Q: The target is a Toprim domain-containing protein from Candidatus Woesearchaeota, or possibly one domain of it.

Target sequence: MRKIQNIKMFYTQQELLELLNKIKEEDILIIVEGKKDKAALENFEIKNIKILNGKDIWNRCEEIAQNNEEVIILTDFDKKGKELYSKIAKNCEKLGIKVNKIYREQLQKHTKLSHIEGLKTYMENLE

Starting nanobody, numbered sequentially and not by an antibody scheme: QVQLQESGGGLVQAGGSLRLSCAASGNTSRIIYMGWYRQAPGKEREFVAAILGTTSTNYADSVKGRFTISRDNAKNTVYLQMNSLKPEDTAVYYCASNFGDYWGQGTQVTVSS

Backbone model:
């Protein structure tokens, strides 16, 4: 209703770097859509990553469930990426895998990042 | 669910000091970034200070050098040390996490001349 967000709403470069370090330290399995997304996260030493692109999601989530109780899903923030997020999240939840939403929500709400693969360039252009 | 509770507000003379506290409870693992905002009567809520981790701080220009934000992660508590207070600092001060994903109820700070 009222604008209570008429103030700083976005991470600075240092704040985003610290957020990425926190993701690295959690060492929770991160699901991304493709190889470029994985590479983008690896630039920040985030290595516990699995690629899922929408095919055979149930079976891939079954494999994840064998060794993981929790996942972070970092698909892109466009329509296609949101649809893929929903599919992966639903399958993970049916298999008893906790979907950790906090980091995706922070990136979506408090950065201008639209595609995970652009993370390094986005970061470099921040103040 | 995260609950934030402010404390430490009150009446103080210009030039004085106050220390605000914000205690977080509930699912505190969802708290990444903590901050303080304030709202004077008839004005929009404005940013005051924020902290990510224990050392990455940011301040509104109007409070730089007078206010200090700090964080005790073991207690899930954030502090705002307010020095050299001015009447224009009079406002309800709100604790918020993650740029306003969660809000406290506010604590009144009144600075008299």
């Amino acid at each position: 209703m009222r604008k209570i967000q008429n103030i700083k709403m976005f991470y600075t470069q240092q704040e985003l770097l610290e957020l990425l370090n926190k993701i690295k330290e959690e060492d929770i399995l991160i699901i991304v859509e493709g190889k470029k997304d994985k590479a983008a996260l690896e630039n920040f030493e985030i290595k516990n990553i699995k690629i899922l692109n929408g095919k055979d999601i149930w079976n891939r989530c079954e494999e994840i469930a064998q060794n993981n109780e929790e996942v972070i899903i970092l698909t892109d923030f466009d329509k296609k990426g949101k649809e893929l997020y929903s599919k992966i999240a639903k399958n993970c939840e049916k298999l008893g895998i906790k979907v950790n939403k906090i980091y995706r929500e922070q990136l979506q709400k408090h950065t201008k990042l639209s595609h995970i693969e652009g993370l390094k360039t986005y970061m470099e252009n921040l103040e | 669910q995260v609950q934030l509770q402010e404390s430490g507000g009150g009446l103080v003379q210009a030039g004085g000091s106050l220390r605000l506290s914000c205690a977080a409870s509930g699912n505190t693992s969802r708290i990444i970034y903590m901050g303080w905002y304030r709202q004077a009567p008839g004005k929009e809520r404005e940013f005051v200070a924020a902290i990510l981790g224990t050392t990455s701080t940011n301040y509104a220009d109007s409070v730089k050098g007078r206010f200090t934000i700090s964080r005790d992660n073991a207690k899930n508590t954030v502090y705002l040390q307010m020095n050299s207070l001015k009447p224009e600092d009079t406002a309800v001060y709100y604790c918020a996490s993650n740029f306003g994903d969660y809000w406290g109820q506010g604590t009144q700070v009144t600075v008299s001349s």

All structures and effects here are computed, and none is confirmed by experiment.

What does Y33N+N58R do to the nanobody?

A: The pair is computed to be strongly favorable and becomes the template, the best design so far, on which the next variant is built. In CDR1, Y33 lies against target E15 and hydrogen bonds to it and to K8, whereas N33 bonds to target Y11. In CDR2, N58 only grazes the target. The longer, positive R58 forms a salt bridge with target E15, rests against M9 and hydrogen bonds to the F10 backbone. That looks like a good match, but this variant cannot separate the two substitutions.

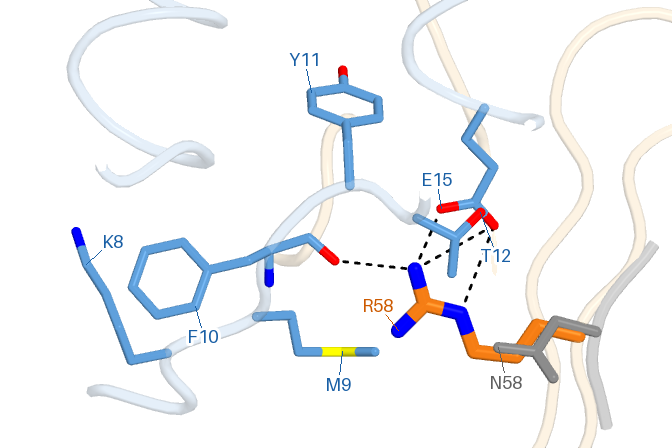
N58R near target M9, F10 and E15, with the old side chain gray, the new one orange and target residues blue. The close-ups each come from a single predicted structure, whose polar contacts are dashed; the text counts only contacts that most of the models share.

Q: What about L52F, in CDR2?

A: It is computed to be neutral, so the template stays. L52 lies against E15 and E18 on a target helix, and F52 against Y11 and E15. The binder loses N33's hydrogen bond to target Y11, N98's backbone bond to H110 and framework R45's contact with I7. There seems to be room for a ring, but no net benefit.

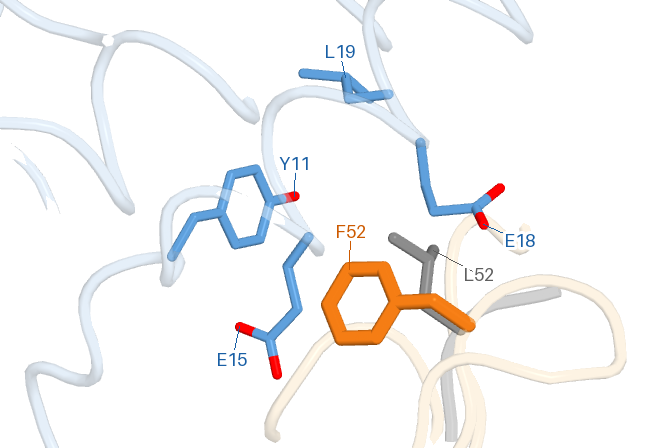
L52F beside target Y11, E15 and E18.

Q: How does I32L fare in CDR1?

A: This variant is computed to be unfavorable. I32 nestles among target L19, K22, I102, Y103 and Q106. Leucine keeps most of these but loses L19, and the binder's N33 lets go of target Y11. The two side chains are equally large and hydrophobic, so the position of the branch probably matters.

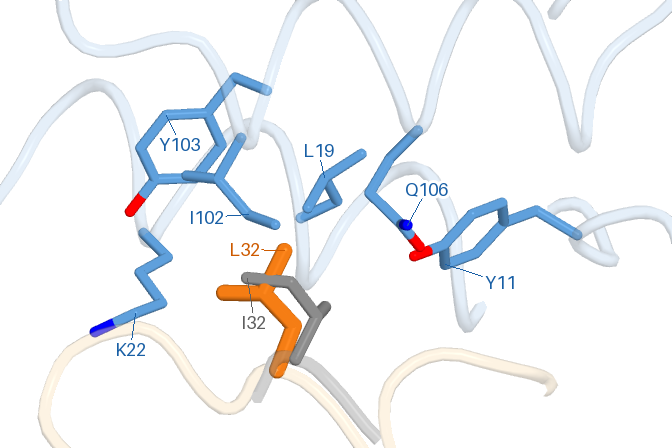
I32L among target L19, K22, I102, Y103 and Q106.

Q: And F99V, in CDR3?

A: Valine is computed to be unfavorable here. The F99 ring sits against target M9, Y11 and H110, while V99 makes no lasting contact. The binder settles differently: its R30 trades a salt bridge with target E105 for bridges with E26 and E70, and its Y37 and R45 leave target I7. Valine is probably too short to anchor the loop.

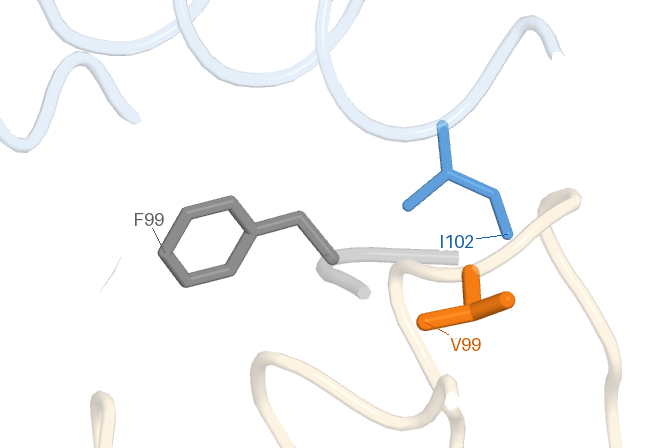
F99V with target I102, the old binder overlaid on the new pose.

Q: What happens with D101L, also in CDR3?

A: It is computed to be unfavorable. D101 hydrogen bonds to target Q106 and pairs with the positive K109. A leucine side chain can do neither, and it only brushes target I102 and E105. The binder moves, with R30 again switching from target E105 to E26 and E70, and I32 leaving I102. The aspartate may help hold the binder in register.

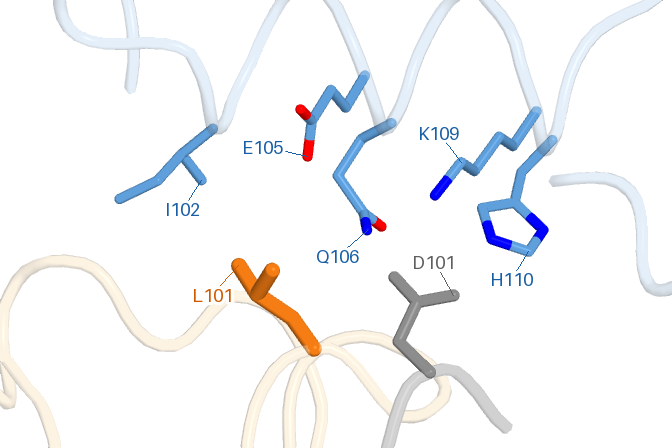
D101L near target E105, Q106 and K109.

Q: Does S56N in CDR2 change anything?

A: The effect is computed to be neutral, and the template is kept. S56 skims target Q14, E15 and E18. Asparagine fits more closely against Q14 and E15 but adds no hydrogen bond, and the binder's N98 loses its backbone bond to target H110. These changes may offset each other.

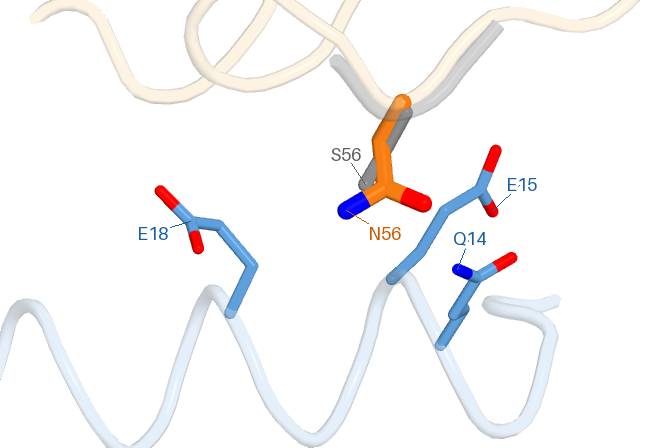
S56N facing target Q14, E15 and E18.

Q: What does R58Y give?

A: A result computed to be strongly unfavorable. The variant cannot be placed reliably on the target, so its contacts are unknown. Tyrosine lacks the positive charge that pairs R58 with target E15, and its stiff ring may be unable to reach the F10 backbone as the flexible arginine does.

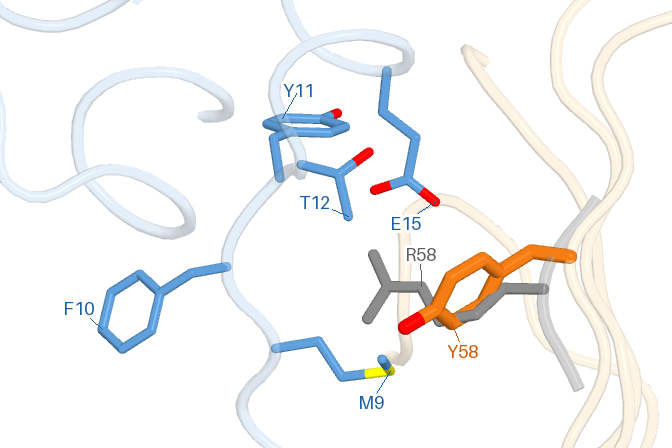
R58Y near target M9, F10 and E15.

Q: How about F99Y?

A: The added hydroxyl is computed to be unfavorable. Y99 keeps the ring's contacts with target M9, Y11 and H110 and even hydrogen bonds to E15, while the binder's R45 loses target I7. The contacts do not readily explain the result. Possibly, stripping water from the hydroxyl costs more than the new bond returns.

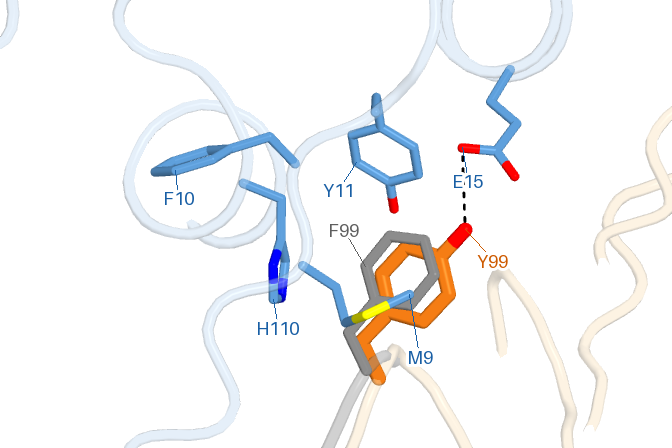
F99Y among target M9, Y11, E15 and H110.

Q: And S56A?

A: Alanine is computed to be favorable, and this variant becomes the template. Where serine hardly meets the target helix, A56 sits against its Q14 and E15, and the binder's neighboring T55 gains a backbone hydrogen bond to Q14. Removing an unpaired hydroxyl may let the loop settle closer. The gain comes even though the binder's R45 leaves target I7, and its N98 and D101 lose hydrogen bonds to H110 and Q106.

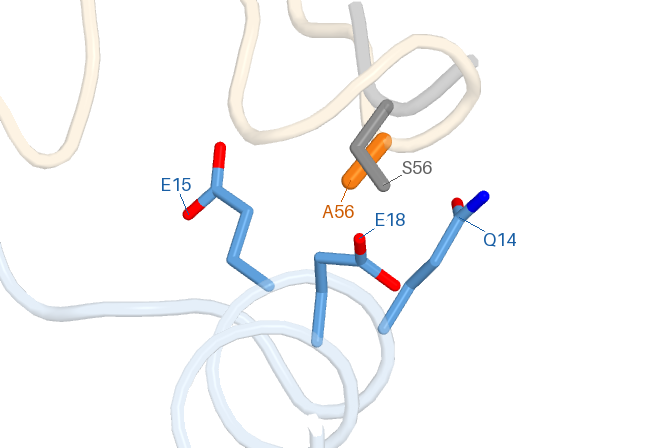
S56A facing target Q14, E15 and E18.

Q: What is the effect of F99L?

A: It is computed to be unfavorable. Leucine touches the same target residues, M9, Y11 and H110. The binder even gains contacts, from Y37 to target M9, R45 to I7 and the N98 backbone to H110, so contacts alone do not account for the decline. Taken with valine and tyrosine, it suggests that this site prefers a flat ring without a polar tip.

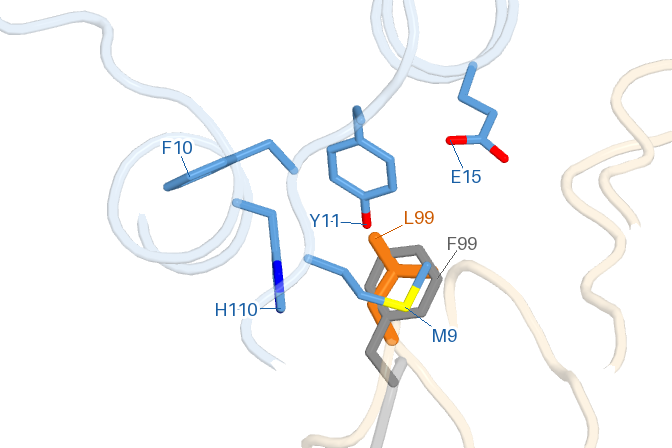
F99L among target M9, Y11 and H110.

Q: How does L52K turn out?

A: Lysine is computed to be highly unfavorable, and no dependable binding arrangement emerges. In the template, L52 lies against target Y11, E15 and E18. Two glutamates might seem to invite a positive charge, but leucine presumably covers their nonpolar stems and the tyrosine ring. That would explain why phenylalanine is tolerated and lysine is not.

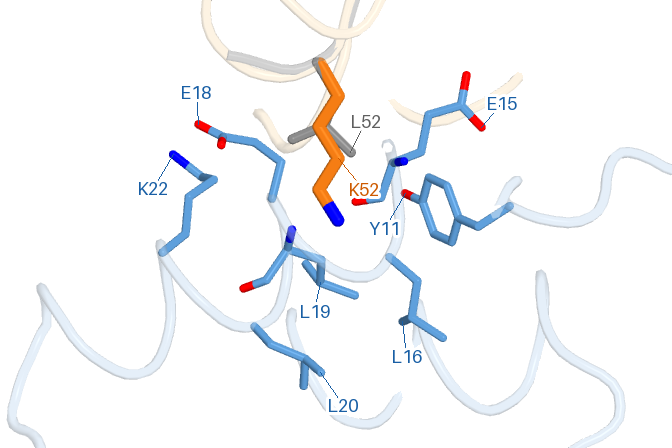
L52K near target Y11, E15 and E18, the variant overlaid on the earlier design's pose.

Q: What about R30G+R58N?

A: Together they are computed to be strongly unfavorable. In CDR1, R30 leans on target I102 and forms a salt bridge with E105, whereas glycine scarcely reaches I102. N58 only brushes target T12 and E15, giving up arginine's salt bridge, its bond to the F10 backbone and its contact with M9. Both substitutions remove a charge pair, so the cost of losing R30 alone is unknown.

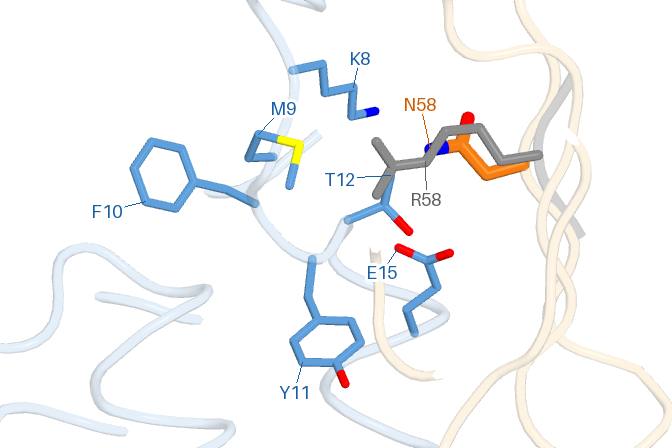
R58N near target M9, F10, T12 and E15.

Q: And D101T?

A: Threonine is computed to be unfavorable. In this template D101 forms a salt bridge with target K109, which the uncharged T101 merely grazes. Since a polar replacement falls short as well as a hydrophobic one, the negative charge is probably what counts.

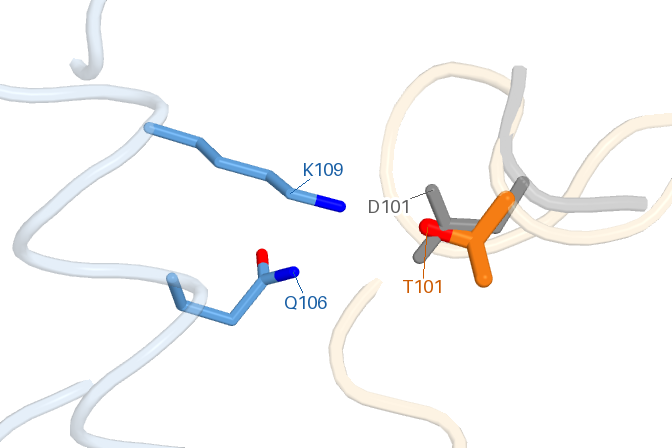
D101T beside target Q106 and K109.

Q: What comes of L52F+R58G?

A: This combination is computed to be very unfavorable. F52 keeps leucine's contacts with target Y11, E15 and E18, but G58 has no side chain to hold M9, F10 or E15. The binder's N33 also loses target Y11 and its A56 loses E15, although D101 regains its bond to Q106. L52F alone is neutral on the earlier template, which points to the missing arginine as the likelier cause.

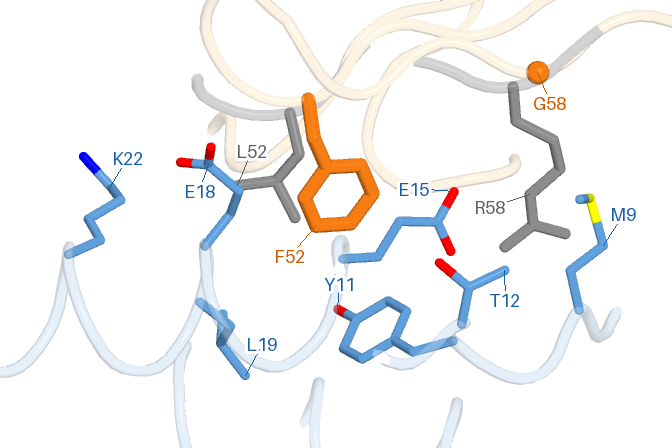
L52F+R58G near target M9, Y11, E15 and E18.

Q: What does R58S do on its own?

A: It is computed to be strongly unfavorable. The short serine makes only glancing contact with target E15 and none with M9 or F10. The binder's D101 recovers its hydrogen bond to target Q106, without making up the difference. This single substitution shows how much the predicted binding depends on R58, probably for both its reach and its charge.

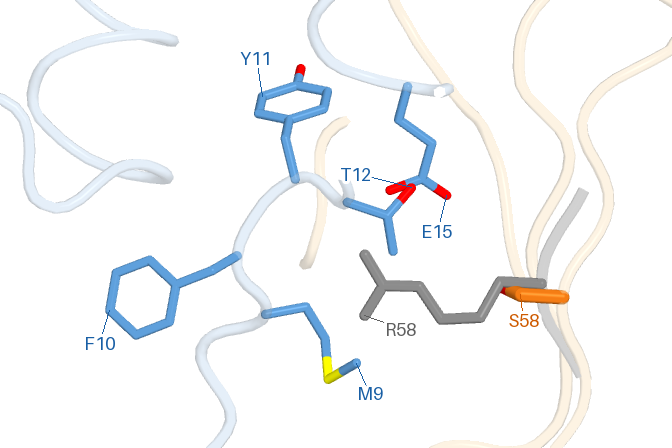
R58S near target M9, F10 and E15.

Q: How does N33S fare?

A: Serine is computed to be favorable, making this the new template. N33 hydrogen bonds to target Y11, while S33 has no persistent partner on the target. Elsewhere, the binder's D101 regains its bond to target Q106. The local contacts do not explain the gain, though a smaller side chain may leave its neighbors more room to settle.

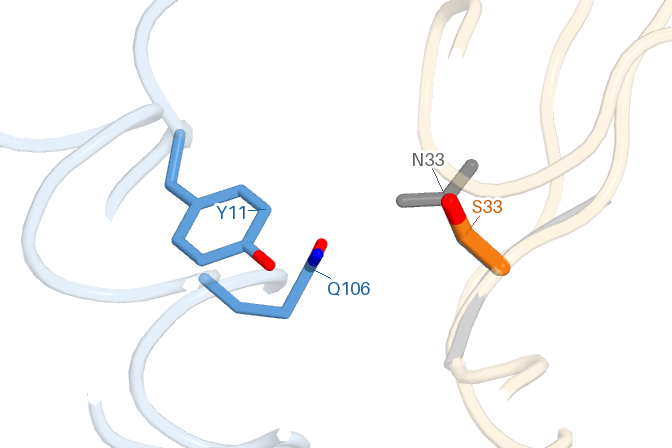
N33S with target Y11 and Q106.

Q: And A56V?

A: The change is computed to be neutral, so alanine stays. Both side chains rest against target Q14, E15 and E18, but with valine the binder's T55 loses its backbone bond to Q14. The extra bulk apparently fits without adding anything useful.

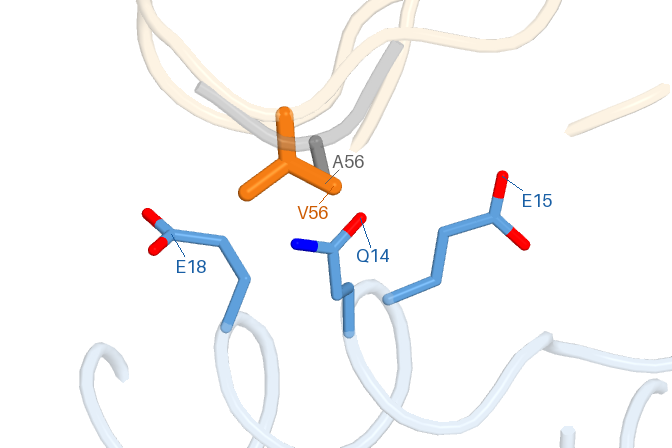
A56V facing target Q14, E15 and E18.

Q: What about T57R, in CDR2?

A: It is computed to be neutral and is not carried forward. T57 only skims target Q14, and R57 finds no stable partner, although the binder's T55 gains a backbone bond to target E18. This side chain probably points toward solvent, where a positive charge has little to offer.

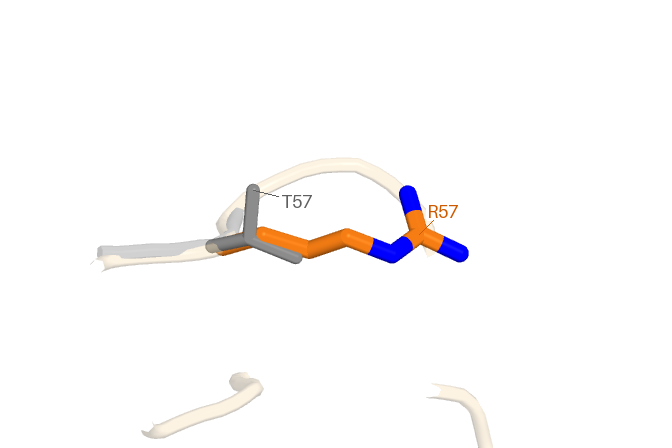
T57R, with no target residue close enough to be drawn.

Q: Which design is best overall?

A: The one carrying Y33S+S56A+N58R. It is computed to be far more favorable than the start, and its interface is predicted with confidence.

Final sequence: QVQLQESGGGLVQAGGSLRLSCAASGNTSRIISMGWYRQAPGKEREFVAAILGTTATRYADSVKGRFTISRDNAKNTVYLQMNSLKPEDTAVYYCASNFGDYWGQGTQVTVSS

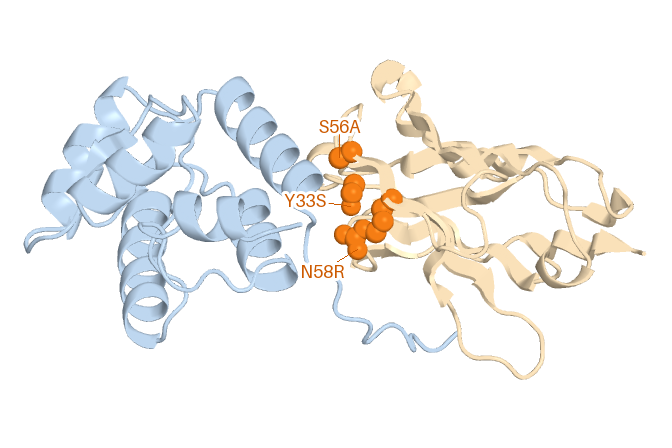
The whole final complex, with the target pale blue, the binder pale orange and side chains that differ from the start as orange spheres.

Q: What does this target want from a binder?

A: The predictions favor, above all, an arginine at binder position 58, long enough to reach target M9 and the F10 backbone while pairing with E15. They also favor hydrophobic side chains of particular shapes: phenylalanine at 99 against target M9, Y11 and H110, isoleucine at 32 against I102, Y103 and Q106, and leucine or phenylalanine at 52 against Y11, E15 and E18.

Along the target helix bearing E105 and K109, they favor complementary charges, with binder D101 meeting K109. Binder R30 meets E105, though it is never changed alone. Serine does best at binder position 33, a small nonpolar side chain suits 56, and 57 accepts either threonine or arginine.

The predictions argue against replacing R58, putting lysine at 52 or removing the charge at 101. They also disfavor near matches, such as leucine at 32 and tyrosine or leucine at 99, even when most contacts survive.